Engineer: Which part of the target does the binder cover? The target is a leucine-rich repeat-containing N-terminal plant-type domain-containing protein from Pentapetalae, and the binder is a 64-residue miniprotein.
Target sequence: MRNNSLEGSIPENIKQLGFLQVLDLSHNQLGGAVPAHLFNHLSLQQLTLSFNQFTSVQSPVSLSPGTHSELIALDLSNNDLRGMLPPFMAAMPKLSALTLENNKFTGMIPTQYAFKVAVPGPGVSAFERLLLGGNYLFGPIPGPLLRLKPGSANVGLGDNCLYRCPRVFFFCQGGDQKSFHECRSFGPMIP
Starting binder sequence: MPEQLKKVIEVLKDLGYPEELVEKTVKFMLDEGPEEKTVEEKGLKVTYRRKGDEVPVIRLSALN

Structure prediction before any mutation:
């Protein structure tokens, strides 16, 4: 049994570490919100907070011109994250690996995520990994993913509440969609 | 760099890193030694790399 369980929230003063490249606090008891300053940190390239108790992601105020972000890889899997998938992550210029598996995200998959996989904008890296399985995402598969060639990116949409995810699409092969009963339990919440 | 050292101490303490690990980290950052070292206590790790004229690198891990 491990004796080192970090608790509480991520301290704000992490933003002051100008040489921090990797923050891996996975498998702890951290909670609350994932703070916005991590997403525009001056030097942070890899953020792994999987297997904690985080309940929300704070969006940065804006990713305006001149906003800095060095993040390449972001893993927030296996938390208690709720609400809609954060659209700002599609605009992060260097982010190429996003893992949000096994949370309680709901709503539709933002079209911006699909464009970042298939047709990224100027100065924005493509998603090479987009793992969204094990959530309560509903609605259709966004159109830009429907013509994605197997092997061009690692995309996973299994174990959600999508209208249809036929196994002919490689990104649907990671597990069946949840049952109606499971998805109804998460039903429409107060906006 | 005394200012950066102070910030590292404060962050490690606020994260809940044990005082012994904080002290080991600080000692390595101040002392001349290998270009990279990882110090560890109870599954909490700090890796500090300083190599020639390259910008120093800090990695913080807390694997259970």
């Amino acid at each position: 049994m491990r004796n080192n369980s970090l608790e509480g929230s991520i301290p704000e003063n992490i933003k002051q570490l100008g040489f921090l490249q990797v923050l891996d606090l996975s498998h702890n008891q951290l909670g609350g919100a994932v703070p916005a300053h991590l997403f525009n940190h001056l030097s942070l390239q890899q953020l792994t907070l999987s297997f904690n108790q985080f309940t929300s992601v704070q969006s940065p105020v804006s990713l305006s011109p001149g906003t800095h972000s060095e993040l390449i890889a972001l893993d927030l899997s296996n938390n208690d994250l709720r609400g809609m998938l954060p659209p700002f992550m599609a605009a992060m210029p260097k982010l190429s690996a996003l893992t949000l598996e096994n949370n309680k995200f709901t709503g539709m998959i933002p079209t911006q995520y699909a464009f970042k996989v298939a047709v990224p904008g100027p100065g924005v890296s493509a998603f090479e990994r987009l793992l969204l399985g094990g959530n309560y995402l509903f609605g259709p598969i966004p159109g830009p993913l429907l013509r994605l060639k197997p092997g061009s990116a690692n995309v996973g949409l299994g174990d959600n509440c999508l209208y249809r995810c036929p196994r002919v699409f490689f990104f649907c092969q990671g597990g069946d969609q949840k049952s109606f009963h499971e998805c109804r339990s998460f039903g429409p919440m107060i906006p | 760099m005394p200012e950066q050292l102070k910030k590292v101490i404060e962050v490690l303490k606020d994260l809940g890193y044990p005082e012994e690990l904080v002290e080991k980290t600080v000692k390595f950052m101040l002392d001349e030694g290998p270009e990279e070292k990882t110090v560890e206590e109870k599954g909490l790790k700090v890796t500090y790399r300083r190599k020639g004229d390259e910008v120093p690198v800090i990695r913080l891990s807390a694997l259970n």

Analyst: It covers the target's N-terminal end: the opening loop, a short helix around Asn13 to Gln16, the loop through Phe19, the strand Val22 to Asp24, and the loop after it. The binder's first helix lays Val11 on the target's Asn13, Ile14 and Leu17. Its last strand, from Val57 to Ala62, pairs with the target's strand through backbone hydrogen bonds, while Ile58 packs on the target's Phe19 and Leu20. Every structure and binding effect discussed here comes from a prediction model, and none has been measured in a laboratory. The starting design is the first incumbent.

Engineer: What consequence does V11A + K42I + V55F have for binding? That touches the helix and two loops.

Analyst: Predicted binding becomes weaker, so the incumbent stays. Before the change, Val11 packs on the target's Asn13, Ile14 and Leu17, Lys42 makes a backbone hydrogen bond to the target's Asn4, and Val55 packs on the target's Phe19. The model finds no reliable placement for the mutant, so its new contacts can't be read. Alanine is smaller than valine and may fill the helix contact less well, but nothing here separates the three substitutions.

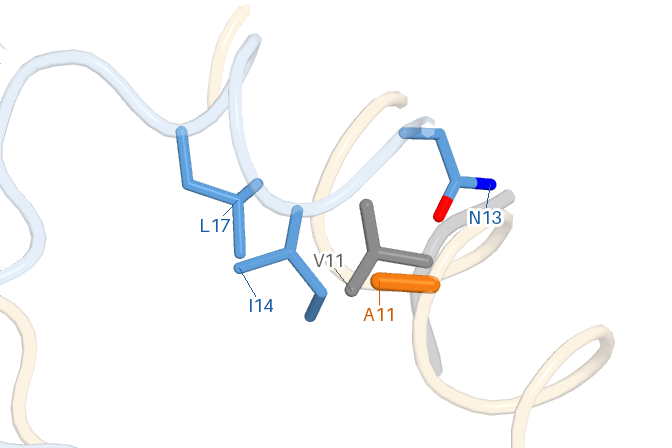
V11A on the binder's first helix, with the old side chain in gray, the new one in orange and the target's Asn13, Ile14 and Leu17 in blue. Only one of the repeated predictions is pictured each time, with dashes for its possible hydrogen bonds; the text goes by what most predictions agree on, which may be fewer bonds.

Engineer: Next is I58F + A62W + N64L, all at the binder's C-terminal end. Better, worse or tie?

Analyst: Worse, and by a large predicted margin; the incumbent stays. Ile58 and Ala62 both sit on the pairing strand. Ile58 packs on the target's Phe19 and Leu20, Ala62 packs on the target's Leu6 and Leu25, and Asn64 only grazes the target's Arg2 and His27. The mutant again has no trustworthy pose. Large aromatic rings may be too bulky for this close-fitting strand, though the blame can't be divided among the three.

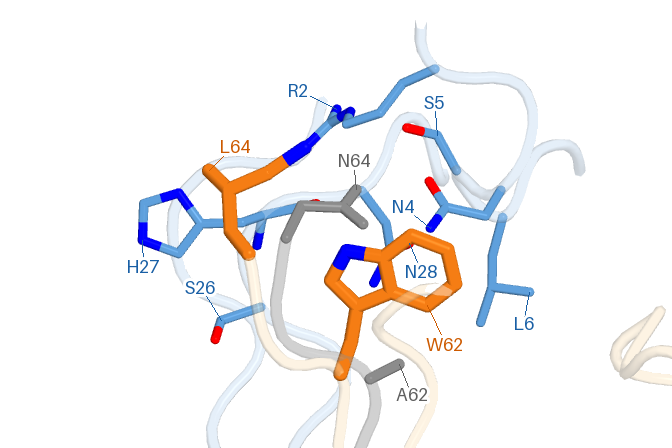
A62W and N64L on the binder, with the target's Arg2, Asn4, Ser5, Leu6, Ser26, His27 and Asn28.

Engineer: If D14S were the only difference from the incumbent, would binding remain the same?

Analyst: Yes, it is predicted to stay about the same, and the incumbent is kept. Asp14 is on the first helix, where it packs on the target's Pro11 and hydrogen-bonds to the target's Asn13. Ser14 keeps both contacts. Serine is smaller and uncharged but still polar, which is probably enough here.

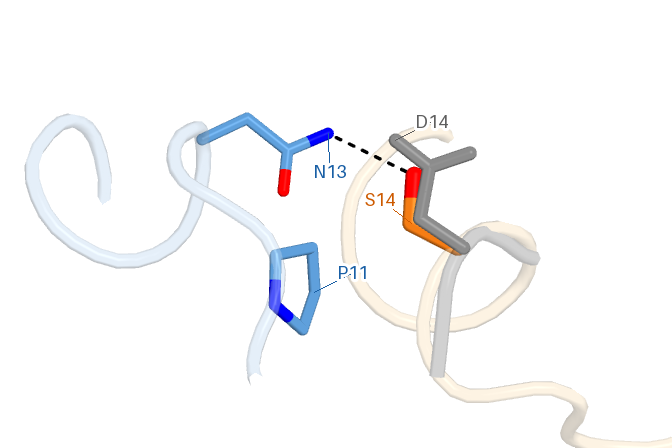
D14S on the binder's first helix, with the target's Pro11 and Asn13.

Engineer: What would you expect L63N to do to the strength of binding? Position 63 is just past the last strand.

Analyst: Probably strengthen it, by a large predicted margin, so this mutant becomes the incumbent. Leu63 barely meets the target's Asp24 and Ser26. Asn63 hydrogen-bonds to both, reaching their side chains and their backbone. Next door, Asn64 gains a backbone-to-backbone hydrogen bond with the target's His27. The likely reason is polarity: an amide suits this polar patch, and a greasy leucine has little to pair with.

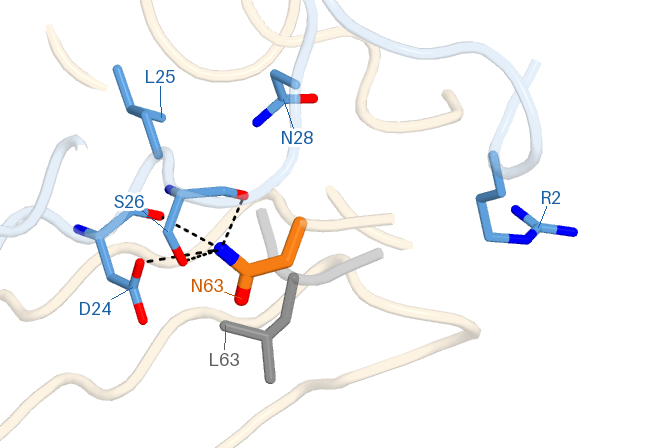
L63N on the binder, with the target's Arg2, Asp24, Leu25, Ser26 and Asn28.

Engineer: On that new incumbent, what consequence does I58L have for binding?

Analyst: Predicted binding becomes stronger, a plain gain, and the mutant is carried forward. Leu58 keeps what Ile58 had: backbone pairing with the target's Phe19 and Gln21, and packing on the target's Phe19 and Leu20. Around it, the binder's Tyr48 now packs on Phe19, and Asn63 adds a backbone hydrogen bond to the target's Arg2. Leucine is the same size as isoleucine but differently branched, so a slightly better fit is a reasonable guess.

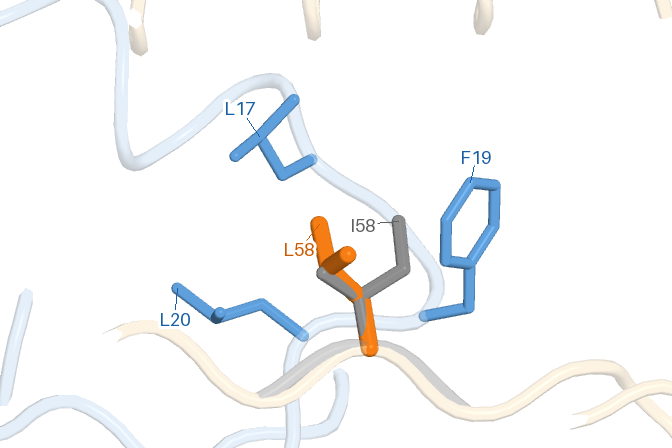
I58L on the binder's last strand, with the target's Leu17, Phe19 and Leu20.

Engineer: E41I, on the first strand: better, worse or tie?

Analyst: Worse, on the prediction, so the incumbent stays. Neither Glu41 nor Ile41 holds a steady contact with the target, so the cause isn't visible at the site itself. Elsewhere, Leu44 and the backbone of Asn63 let go of the target's Arg2, and Asn64 stops packing on the target's Ser5. Tyr17 and Leu60 pick up packing on the target's Leu6 and Leu23. Those shifts fit a weaker interface but don't explain why this substitution sets them off.

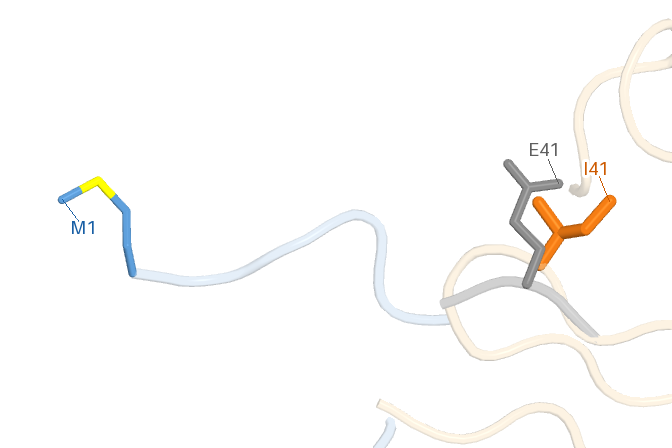
E41I on the binder's first strand, with the target's Met1.

Engineer: Would binding remain the same if Q4E were the only change?

Analyst: Yes, the predicted strength is about the same, and the incumbent holds its place. Gln4, near the start of the first helix, packs on the target's Phe19 and hydrogen-bonds to the backbone of the target's Gln16 and Gly18. Glu4 keeps the packing but loses those hydrogen bonds. Val55 gains packing on Phe19 while Tyr48 loses it. The side chains are close in size, which may be why the packing on Phe19 survives.

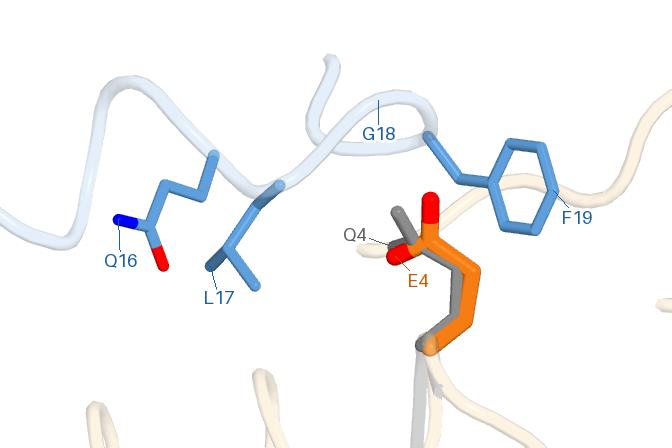
Q4E on the binder's first helix, with the target's Gln16, Leu17, Gly18 and Phe19.

Engineer: What would you expect from S61I, on the last strand?

Analyst: Probably nothing: the prediction is about level, and the incumbent stays. Ser61 barely reaches the target's Asp24, whereas Ile61 packs on it. In exchange, Asn63 loses its hydrogen bond to the Ser26 side chain, and Asn64 loses its backbone pairing with His27. Greasy isoleucine is a poor chemical match for a charged aspartate, so the added packing may be worth little.

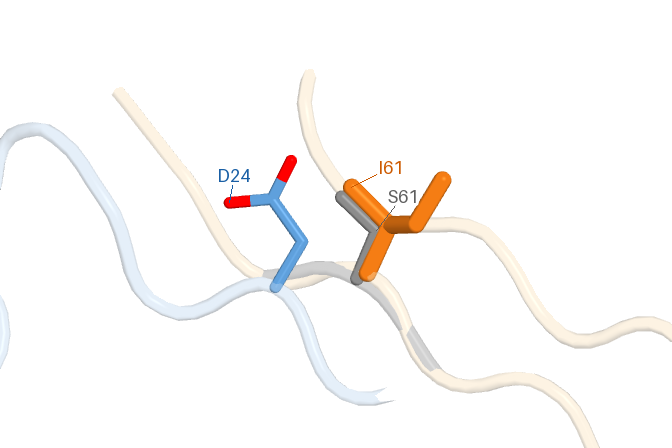
S61I on the binder's last strand, with the target's Asp24.

Engineer: D14S again, now on the current incumbent. What consequence does it have for binding?

Analyst: None to speak of; predicted binding is about unchanged, and the incumbent remains. As before, Ser14 keeps the packing on the target's Pro11 and the hydrogen bond to the target's Asn13. Some contacts further away drop out, including Gln4 to the backbone of Gly18 and the backbone of Asn63 to Arg2. The position seems to need a polar side chain more than a charge.

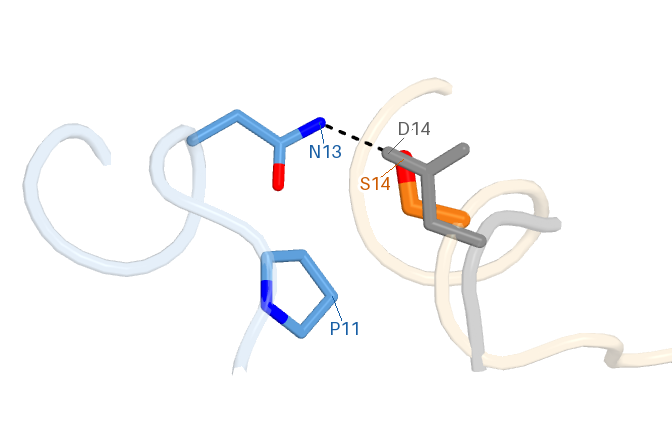
D14S on the binder's first helix, with the target's Pro11 and Asn13.

Engineer: N63S keeps position 63 polar but shortens it. Better, worse or tie?

Analyst: Worse, as predicted, so Asn63 stays in the incumbent. Ser63 still hydrogen-bonds to the target's Ser26, but it loses Asp24 and the backbone link to Arg2. Asn64 also loses its packing on Ser5 and its pairing with His27. Serine is probably too short to serve the whole patch.

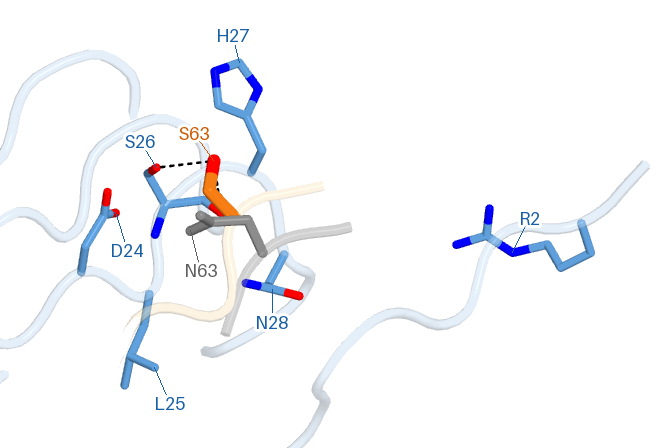
N63S on the binder, with the target's Arg2, Asp24, Leu25, Ser26, His27 and Asn28.

Engineer: If N64D were the only difference, at the binder's last residue, would binding remain the same?

Analyst: No, it is predicted to decrease, and the incumbent stays. Asn64 hydrogen-bonds to the target's Ser5, packs on it, and pairs backbone to backbone with His27. Asp64 only brushes the target's Asn4. Leu60 and Ala62 gain some packing on the target's Leu23 and Leu25, which apparently doesn't compensate. The two side chains are nearly the same size, so the added negative charge is the likelier culprit.

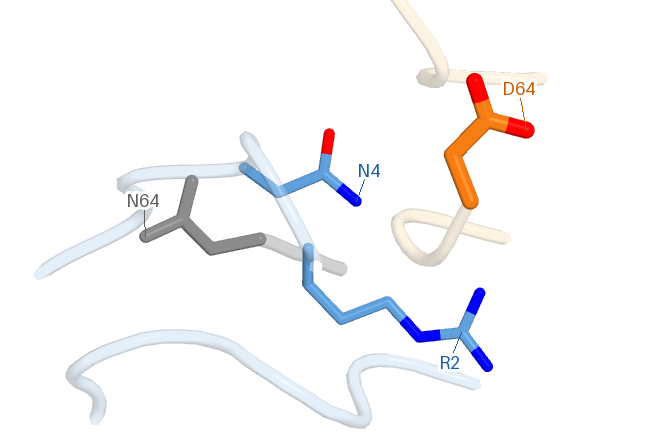
N64D, with the old binder laid onto the new pose and the target's Arg2 and Asn4.

Engineer: What would you expect Q4E + D14S + V55P to do to the strength of binding?

Analyst: Probably strengthen it; the predicted gain is plain, and this mutant becomes the incumbent. The contacts don't show why. Glu4 keeps its packing on Phe19 without the hydrogen bonds of Gln4, Ser14 keeps both of its contacts, and Pro55 gives up a faint touch on Phe19. Q4E and D14S were each level when tried alone on the previous incumbent. V55P has not been tried alone, so the gain may come from the proline or from the combination.

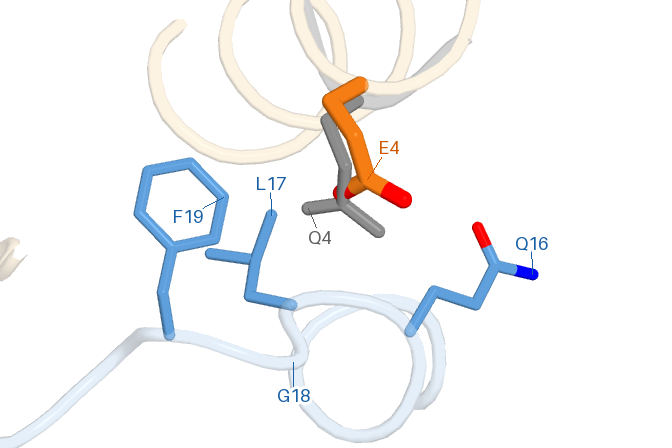
Q4E on the binder's first helix, with the target's Gln16, Leu17, Gly18 and Phe19.

Engineer: What consequence does E10V + L15K + L58K have for binding?

Analyst: Predicted binding becomes much weaker, and the incumbent stays. Leu15 packs on the target's Pro11 and Leu25, Leu58 packs on Phe19 and Leu20, and Glu10 barely touches Asn13 and Gln16. The model offers no dependable pose for the mutant. Placing charged lysines against greasy target residues is the probable problem, though the three substitutions can't be judged separately.

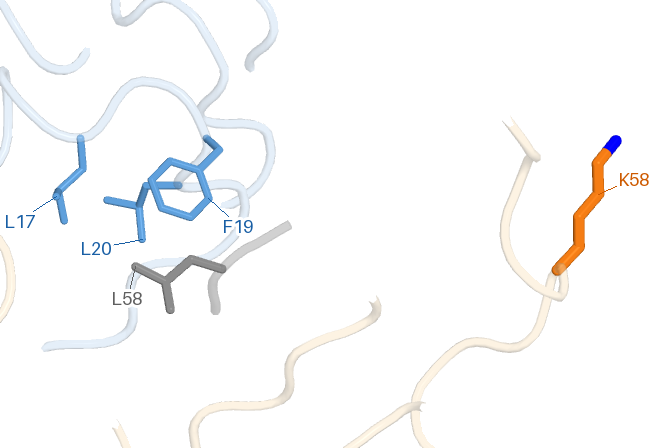
L58K, with the variant laid onto the earlier design's pose and the target's Leu17, Phe19 and Leu20.

Engineer: N63Q lengthens the amide at position 63. Better, worse or tie?

Analyst: Tie, on the prediction, and the incumbent is kept. Gln63 still hydrogen-bonds to the target's Asp24 and Ser26 and also packs on Asp24, but its backbone lets go of Arg2. Elsewhere, packing on Leu6 is gained and some on Phe19 is lost. Keeping the amide group probably matters more than its exact reach.

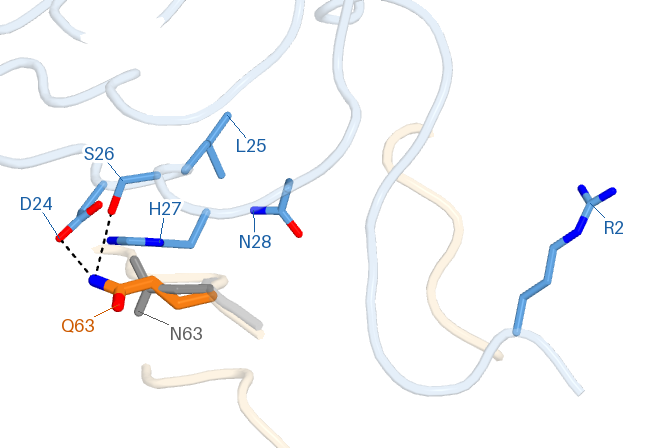
N63Q on the binder, with the target's Arg2, Asp24, Leu25, Ser26, His27 and Asn28.

Engineer: Would binding remain the same with K7F + V8S + N64K?

Analyst: No, it is predicted to decrease, so the incumbent stands. Phe7 still packs on the target's Gln16, as Lys7 did. Ser8 loses Val8's packing on Phe19, and Lys64 keeps only light touches where Asn64 had hydrogen bonds to Ser5 and the backbone of Arg2. Glu4 gains contacts around Phe19, without rescuing the prediction. Smaller, polar serine is a weaker partner for an aromatic ring, but the three changes remain entangled.

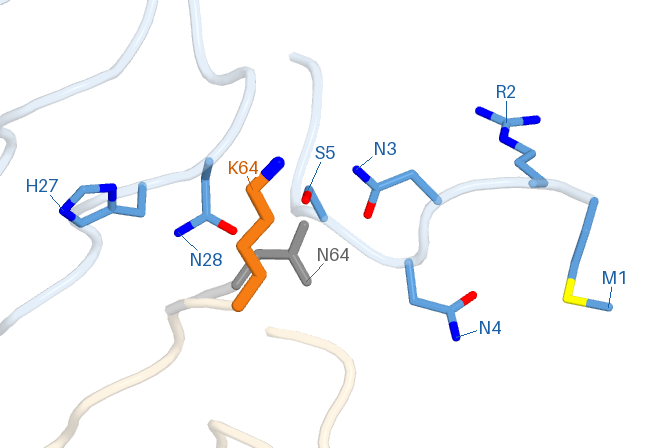
N64K on the binder, with the target's Met1, Arg2, Asn3, Asn4, Ser5, His27 and Asn28.

Engineer: Which design finishes as the overall best?

Analyst: The mutant that brought in Q4E + D14S + V55P, on top of L63N and I58L. It is predicted to bind far better than the starting design.
Final binder sequence: MPEELKKVIEVLKSLGYPEELVEKTVKFMLDEGPEEKTVEEKGLKVTYRRKGDEPPVLRLSANN

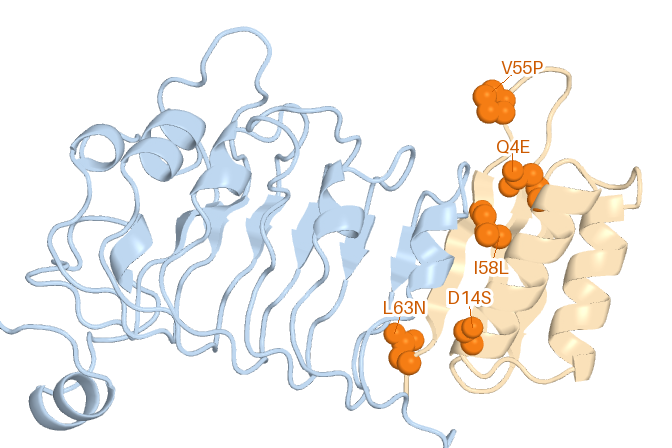
The whole final complex, with the target in pale blue, the binder in pale orange and the side chains that differ from the start as orange spheres.

Engineer: So what does this target want from a binder?

Analyst: The predictions favor a greasy centre with a polar rim. At the centre, position 58 suits an aliphatic side chain, with leucine ahead of isoleucine; phenylalanine and lysine there appear only in mutants that fail as groups. Val8, Val11 and Leu15 also pack on the target, and it looks prudent to keep them hydrophobic, though their replacements were never tested alone.

The rim is clearest at position 63, beside the target's Asp24 and Ser26. Asparagine or glutamine does well there, serine is weaker, and leucine is much weaker than asparagine. Position 64 favors asparagine: aspartate alone is worse, and leucine and lysine sit in losing groups.

Position 14 accepts aspartate or serine, position 4 glutamine or glutamate, and position 61 serine or isoleucine. Glu41 is best left alone, for reasons the contacts don't reveal. Pro55 is promising but unproven by itself. Above all, avoid charge against the greasy centre, and be wary of bulky aromatics on the pairing strand.